Tuning a minibinder against a YCII-related protein

Our target is a YCII-related domain-containing protein from Arthrobacter, and the sequence here may be just one domain of it. The site is mostly helical, with a strand and a loop alongside.

The target sequence: MQYVAFYSPSPTGFGKVAEVYSRHLAYVNEQGALGKIIGIGTFDAPETNGAMCIFTSRAAAEEFLAGDPFVQEGVVDASGIREWDPLTFTGATK

The starting binder, 65 residues long: MSLREIMRKTLKKMKKIFEIRMKINDRMVEEDKKKQGKVQKETIDFALGLMEFDRKIQRLEQALQ

The predicted pose of the binder on its target:
Amino acid sequence: MQYVAFYSPSPTGFGKVAEVYSRHLAYVNEQGALGKIIGIGTFDAPETNGAMCIFTSRAAAEEFLAGDPFVQEGVVDASGIREWDPLTFTGATK
Amino acid sequence: MSLREIMRKTLKKMKKIFEIRMKINDRMVEEDKKKQGKVQKETIDFALGLMEFDRKIQRLEQALQ
């Protein structure tokens, strides 16, 4: 079971992205070192399409969202946490 | 020099460039606020480019595992 949250760019706060990014990146690196992030990434055109974060537990997801400067300072709006049970297909190619 | 050694040298250079560009981003934010009272679109676009560059660094780093 994996735990998924989505970020949407805030209509009123995304203009702060440049001034918050260094703190967000430091936070992501710190949290990533805990081994509880499965994946984190932006969609194409993230100023429109946002990002997605995937965690090993609900507790890890909650901790990450609560401490992320992007969420705290209103650069993005975080979704609720969704449970995702993926199948991995062997031999998948580019 | 082996392919992996070339990739490691490239990764090291990319990380140094990224650190410099992060400082440029912070300076652009401060100059925008000082001169215009708010962060400008050019600075936001620069930050989005940093996110893309960080992704390239991360992918190269994973390829070296």

Nothing here comes from an experiment: both the structures and the effects on binding are computed predictions.

On the binder's first helix, Phe18 rests on target Leu25, and Met22 on target Tyr21 and Ser22. Asn25 hydrogen-bonds to the backbone of target Ala18, Val29 covers target Ala18 and Glu19, and Lys33 forms a salt bridge with that glutamate. On its second helix, Ile44 meets target Gly15 and Val17, Ala47 meets target Ala18, and Leu48 meets target Phe14 and Glu47. Leu50 and Met51 both lean on target Tyr21, with Met51 also reaching target Phe70. Each variant changes the best binder so far, which we call the reference.

We begin with leucine in place of Ala47 and phenylalanine in place of Leu50. Predicted affinity is lower. Leu47 extends its reach to target Val17 and Tyr21, but Phe50 loses hold of that tyrosine, and contacts with target Phe14 and Phe70 disappear. The added bulk may shift the second helix. We keep the starting design.

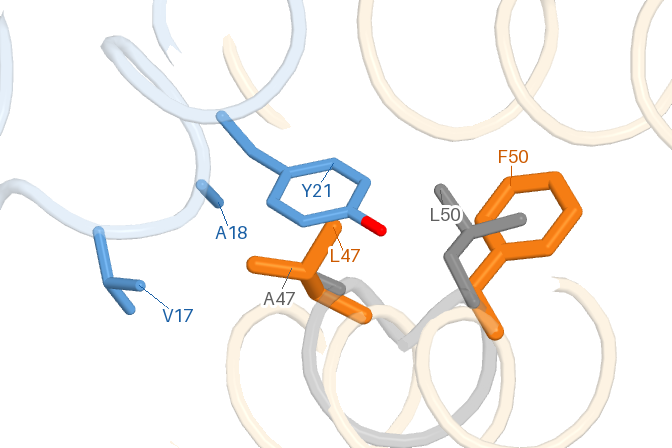
Leucine at 47 and phenylalanine at 50, with old side chains gray, new ones orange, and target Val17, Ala18 and Tyr21 blue. Each close-up shows one of several predicted models, with close polar atoms joined by dashes; the text goes by what most predictions agree on, which may be fewer bonds.

At the same positions, take histidine in place of Ala47 and serine in place of Leu50. Now predicted affinity is far lower, and the binder cannot be placed reliably. Two nonpolar contacts have become polar, which probably suits target Ala18 and the Tyr21 ring poorly.

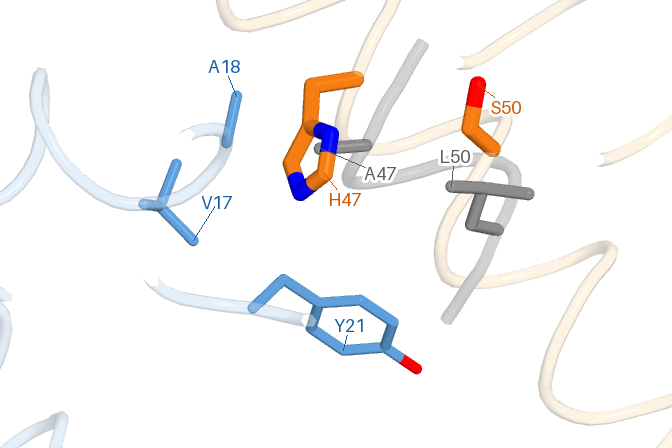
Histidine at 47 and serine at 50, with target Val17, Ala18 and Tyr21.

Next come leucine in place of Phe53, methionine in place of Arg55 and asparagine in place of Gln62. Predicted affinity is essentially unchanged, so the reference stays. Met55 settles on target Gly41, in a strand the arginine only grazed, while positions 53 and 62 make no lasting contact either way.

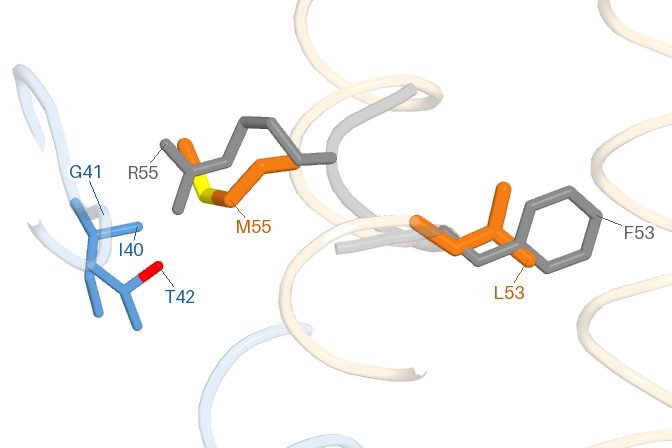
Methionine at 55 and leucine at 53, with target Ile40, Gly41 and Thr42.

With valine in place of Phe18, arginine in place of Ala47 and lysine in place of Asp54, predicted affinity falls steeply. There is no trustworthy complex to inspect. Plausibly, a long charged chain cannot fit where alanine met target Ala18, though shrinking the partner of target Leu25 or reversing the charge beside it could also hurt.

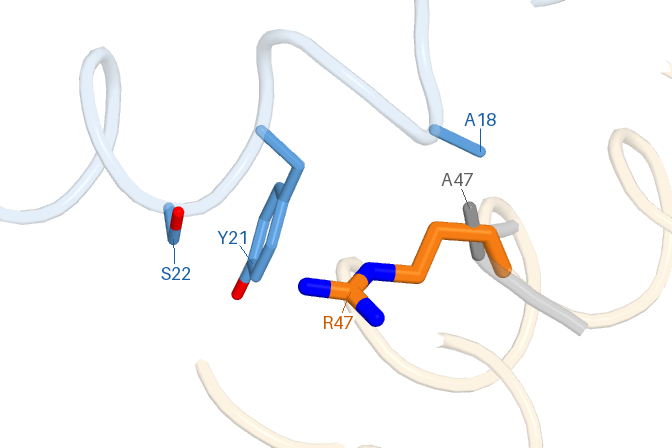
Arginine at 47, with target Ala18, Tyr21 and Ser22.

Tyrosine in place of Met22, together with glutamate in place of Thr43, gives much lower predicted affinity. The binding geometry is uncertain. A rigid ring may fit target Tyr21 and Ser22 less well than flexible methionine, and the glutamate puts charge where threonine brushed target Ala18.

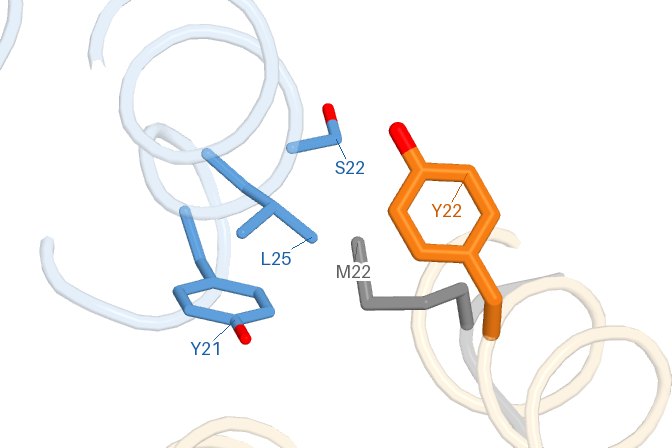
Tyrosine at 22, with target Tyr21, Ser22 and Leu25.

Now consider tyrosine in place of Phe18, methionine in place of Val39 in the binder's loop, and tyrosine in place of Arg55. Predicted affinity is far lower. Tyr18 trades packing against target Leu25 for a hydrogen bond to target Tyr21. Met39 makes firmer contact with target Gly15 and Glu19, as does Tyr55 with target Gly41. The trade at 18 may be costly, but the contacts, mostly gains, do not explain so large a drop.

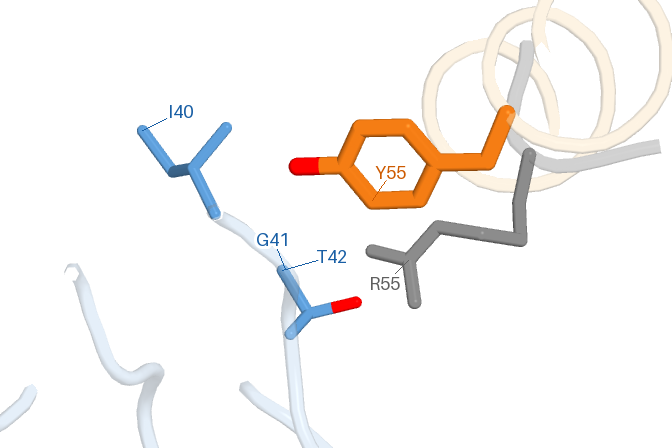
Tyrosine at 55, with target Ile40, Gly41 and Thr42.

Put valine in place of Asn25 and glycine in place of Ala47, and predicted affinity is sharply lower. Valine touches target Ala18, but its side chain cannot hydrogen-bond to the backbone there. Glycine hardly reaches that alanine and tends to loosen helices. Contacts around target Tyr21 also rearrange, but a weaker hold on target Ala18 is a likely cause.

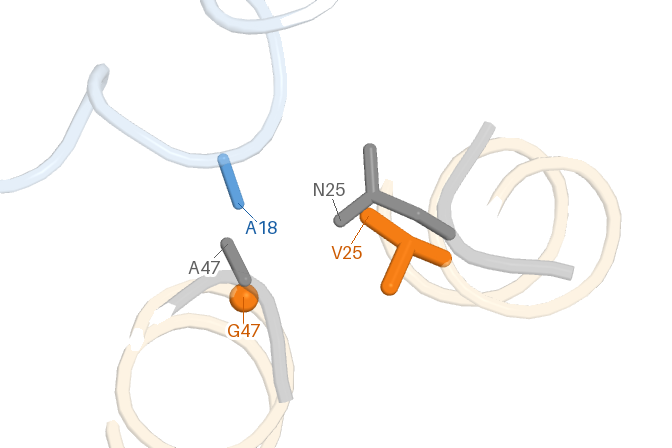
Valine at 25 and glycine at 47, with target Ala18.

Our next variant has lysine in place of Met22, tyrosine in place of Asp26 and tryptophan in place of Ala47. Its predicted affinity is far lower, and no dependable arrangement emerges. Tryptophan is probably too large for the space by target Ala18, while the other changes bring charge and bulk near target Ser22.

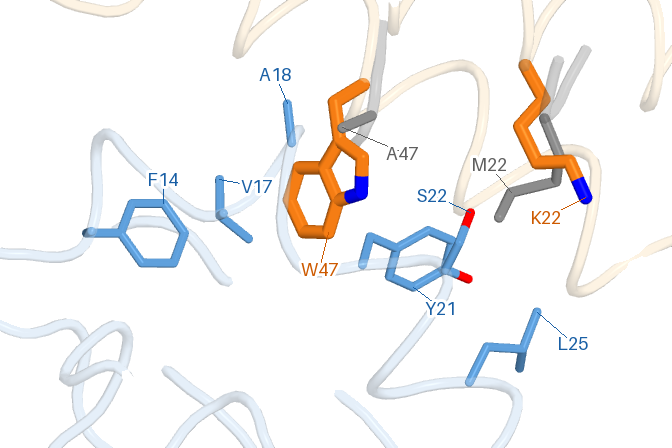
Tryptophan at 47 and lysine at 22, with target residues including Val17, Ala18, Tyr21 and Ser22.

Combining tyrosine in place of Met22, aspartate in place of Asn25 and glycine in place of Ala47 lowers predicted affinity greatly. The model cannot settle the binder's position, so we rely on chemistry. Aspartate lacks the amide hydrogens that asparagine can offer the backbone of target Ala18, and the other changes may disturb nearby packing.

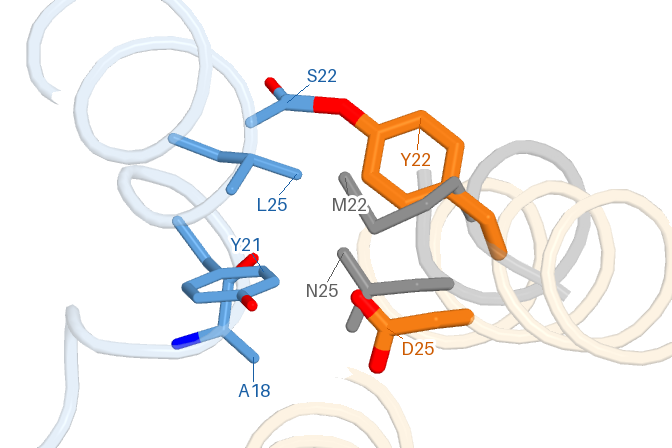
Tyrosine at 22 and aspartate at 25, with target Ala18, Tyr21, Ser22 and Leu25.

What about phenylalanine in place of Met22 and glutamate in place of Asp54? Predicted affinity is much lower. Phe22 keeps methionine's partners, target Tyr21 and Ser22, and Glu54 lies against target Leu25, which aspartate only skimmed. The contacts leave this loss unexplained.

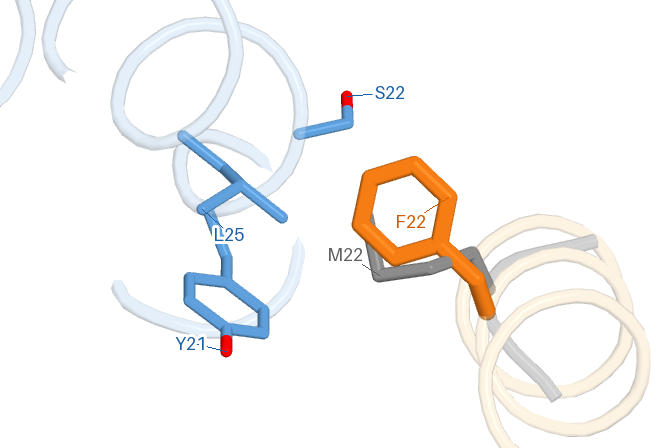
Phenylalanine at 22, with target Tyr21, Ser22 and Leu25.

Then we have methionine in place of Phe18, alanine in place of Val29 and phenylalanine in place of Met51. Predicted affinity is far lower. Met18 moves from target Leu25 to Tyr21, Ala29 keeps valine's partners, and Phe51 adds target Thr42. New hydrogen bonds even appear elsewhere, so extra contacts alone are a poor guide to the outcome.

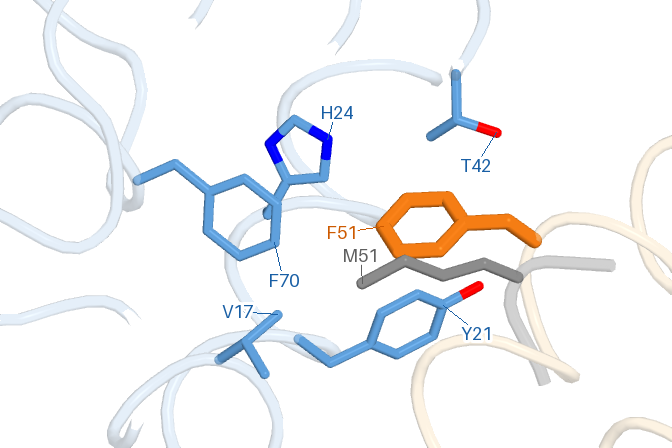
Phenylalanine at 51, with target residues including Tyr21, Thr42 and Phe70.

Lysine in place of Val29, histidine in place of Ala47 and alanine in place of Leu48 leave predicted affinity much lower, with no credible placement. Both nonpolar partners of target Ala18 become larger and polar, and alanine probably falls short of leucine's partners, target Phe14 and Glu47. Our reference is still the starting design.

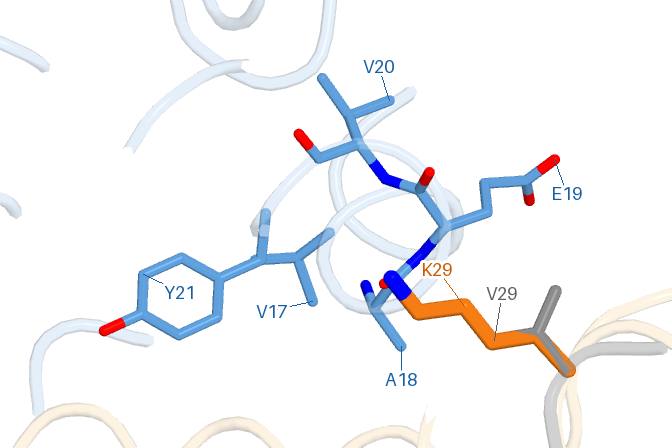
Lysine at 29, with the variant laid onto the reference's pose beside target Val17 through Tyr21.

Now take lysine in place of Glu52 and asparagine in place of Asp54. Predicted affinity is higher. Asn54 sits against target Leu25, which aspartate scarcely reached, and a neutral amide should be easier to hold beside leucine than a charge. Position 52 has no stable contact before or after, though its charge reversal could contribute. Both changes enter the reference.

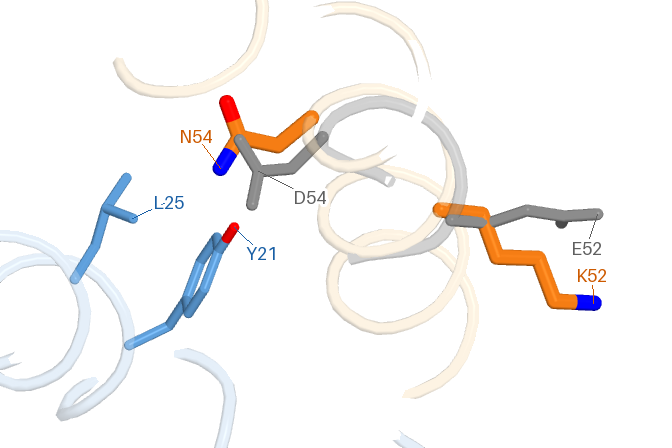
Asparagine at 54 and lysine at 52, with target Tyr21 and Leu25.

From there, isoleucine in place of Thr43 and serine in place of Met51 make predicted affinity far lower. The complex is too uncertain to read. Threonine only brushed target Ala18, so the likelier culprit is serine, short and polar where methionine spanned the rings of target Tyr21 and Phe70.

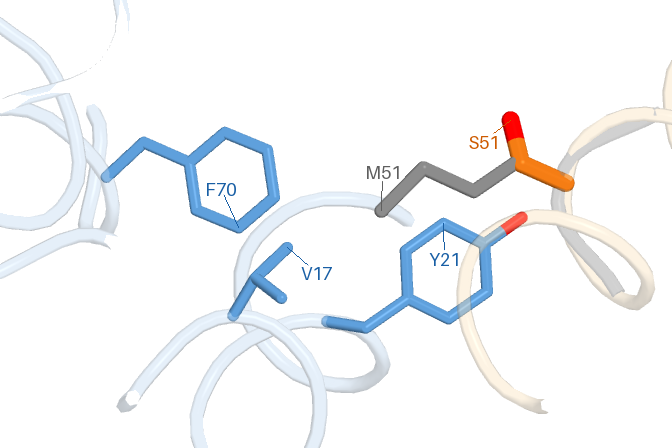
Serine at 51, with target Val17, Tyr21 and Phe70.

With methionine in place of Ile44, phenylalanine in place of Leu50 and asparagine in place of Gln58, predicted affinity drops a long way. Met44 keeps target Gly15 and Val17 and adds Phe14, while Phe50 still meets target Tyr21. Asn58 loses only faint contacts with target Leu25 and Asn29. None of this clearly accounts for the result.

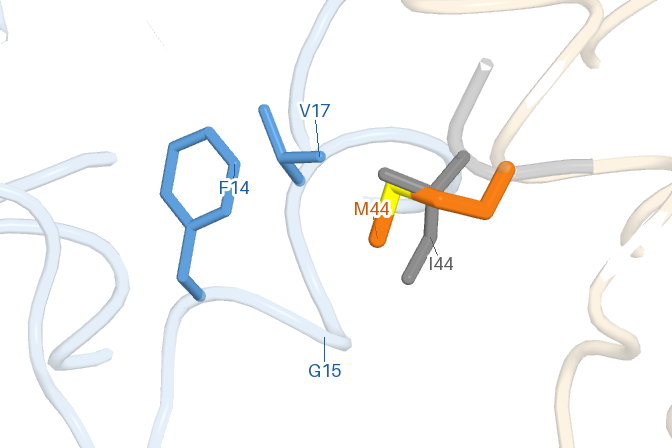
Methionine at 44, with target Phe14, Gly15 and Val17.

Another variant carries threonine in place of Val29, histidine in place of Val39 and alanine in place of Asn54. Predicted affinity is lower. Thr29 retains valine's contacts, and His39 lies against target Gly15 and Lys16. However, Ala54 no longer reaches target Leu25, and binder Lys33 loses its salt bridge to target Glu19. Either loss could matter.

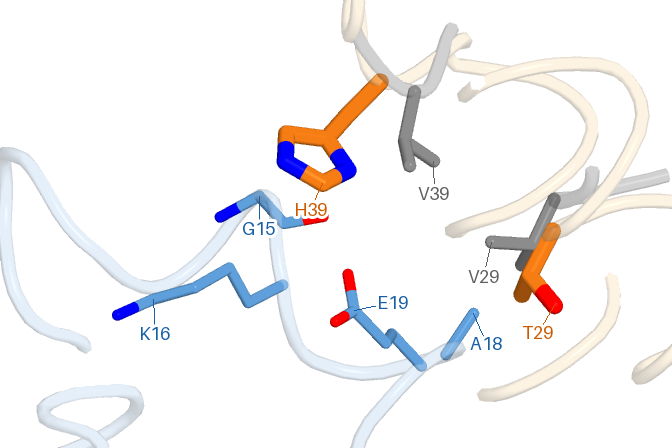
Threonine at 29 and histidine at 39, with target Gly15, Lys16, Ala18 and Glu19.

Glycine in place of Asn54 and glutamine in place of Arg55 give lower predicted affinity. Gln55 hydrogen-bonds to target Thr42, which arginine only grazed, and binder Gln58 gains a hydrogen bond to target Asn29. These apparently fail to offset glycine, which gives up target Leu25 and may weaken the helix.

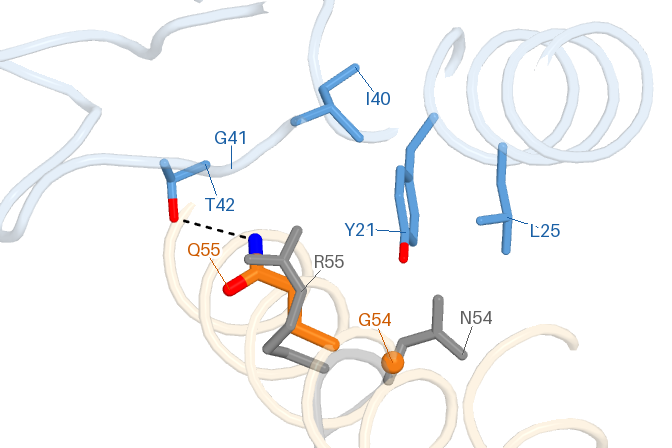
Glutamine at 55 and glycine at 54, with target residues including Tyr21, Leu25 and Thr42.

Consider lysine in place of Ile6, glutamate in place of Ile24 and valine in place of Ala47. Predicted affinity is higher. Where alanine met only target Ala18, valine also meets target Val17 and Tyr21, plausibly filling a small nonpolar hollow. Binder Val39 closes on target Glu19, while Leu48 lets go of target Phe14. Positions 6 and 24 stay off the interface but could help indirectly, so valine cannot take sole credit. All three changes carry forward.

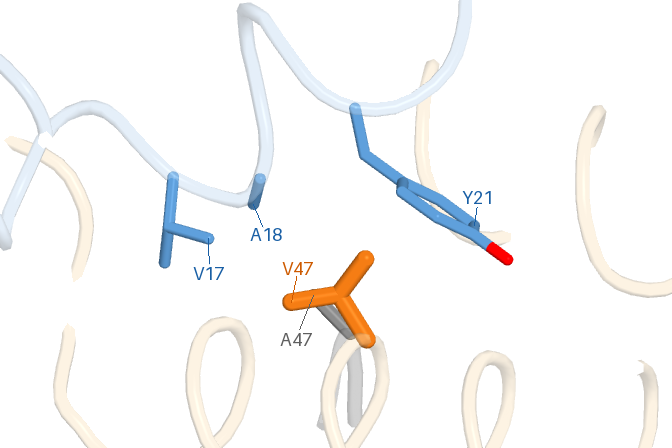
Valine at 47, with target Val17, Ala18 and Tyr21.

Next, isoleucine in place of Val29, tyrosine in place of Ile44 and isoleucine in place of Leu48 yield far lower predicted affinity. Ile29 keeps the same partners, but Tyr44 exchanges target Gly15 for Phe14, Ile48 loses target Glu47, and Val47 loses target Val17. The large ring may push the second helix out of its close fit. The reference stands.

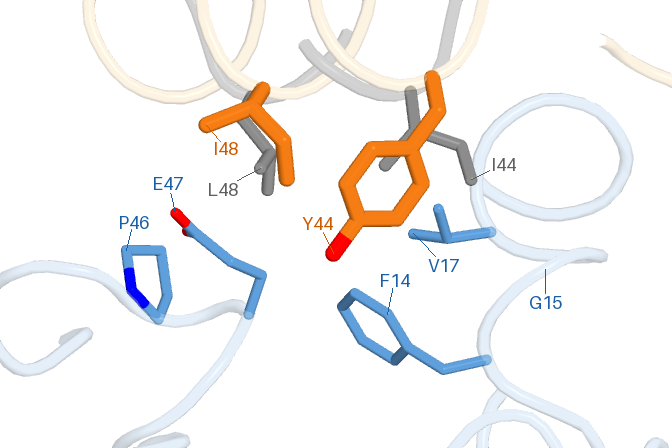
Tyrosine at 44 and isoleucine at 48, with target residues including Phe14, Gly15, Val17 and Glu47.

The best design therefore differs from the start by Lys6, Glu24, Val47, Lys52 and Asn54. Its predicted affinity is far higher than the starting binder's, and its interface is modelled with confidence.

Its sequence: MSLREKMRKTLKKMKKIFEIRMKENDRMVEEDKKKQGKVQKETIDFVLGLMKFNRKIQRLEQALQ

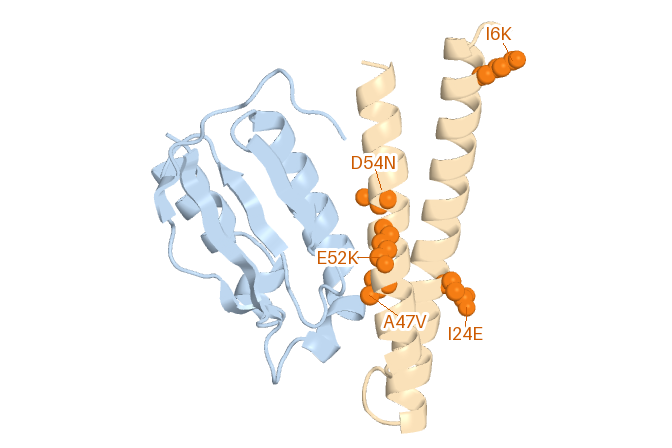
The whole final complex, with the target pale blue, the binder pale orange, and side chains that differ from the start as orange spheres.

So what does this target want? The predictions favor close nonpolar packing around target Val17, Ala18 and Tyr21. On the binder, that means a compact side chain such as valine at 47, flanked by Ile44 and Leu48, with flexible methionines at 22 and 51 against target Tyr21. They also favor Phe18 and a neutral asparagine at 54 beside target Leu25, Asn25 for the backbone hydrogen bond to target Ala18, and Val29 and a positive Lys33 at target Glu19.

The predictions disfavor designs with glycine or a large or charged residue at binder position 47, rings at 22, 44, 50 or 51, serine at 51, or a charged or very small residue at 54. Because the changes always come in groups, these preferences are inferences, but together they suggest that a snug fit matters more here than added contacts.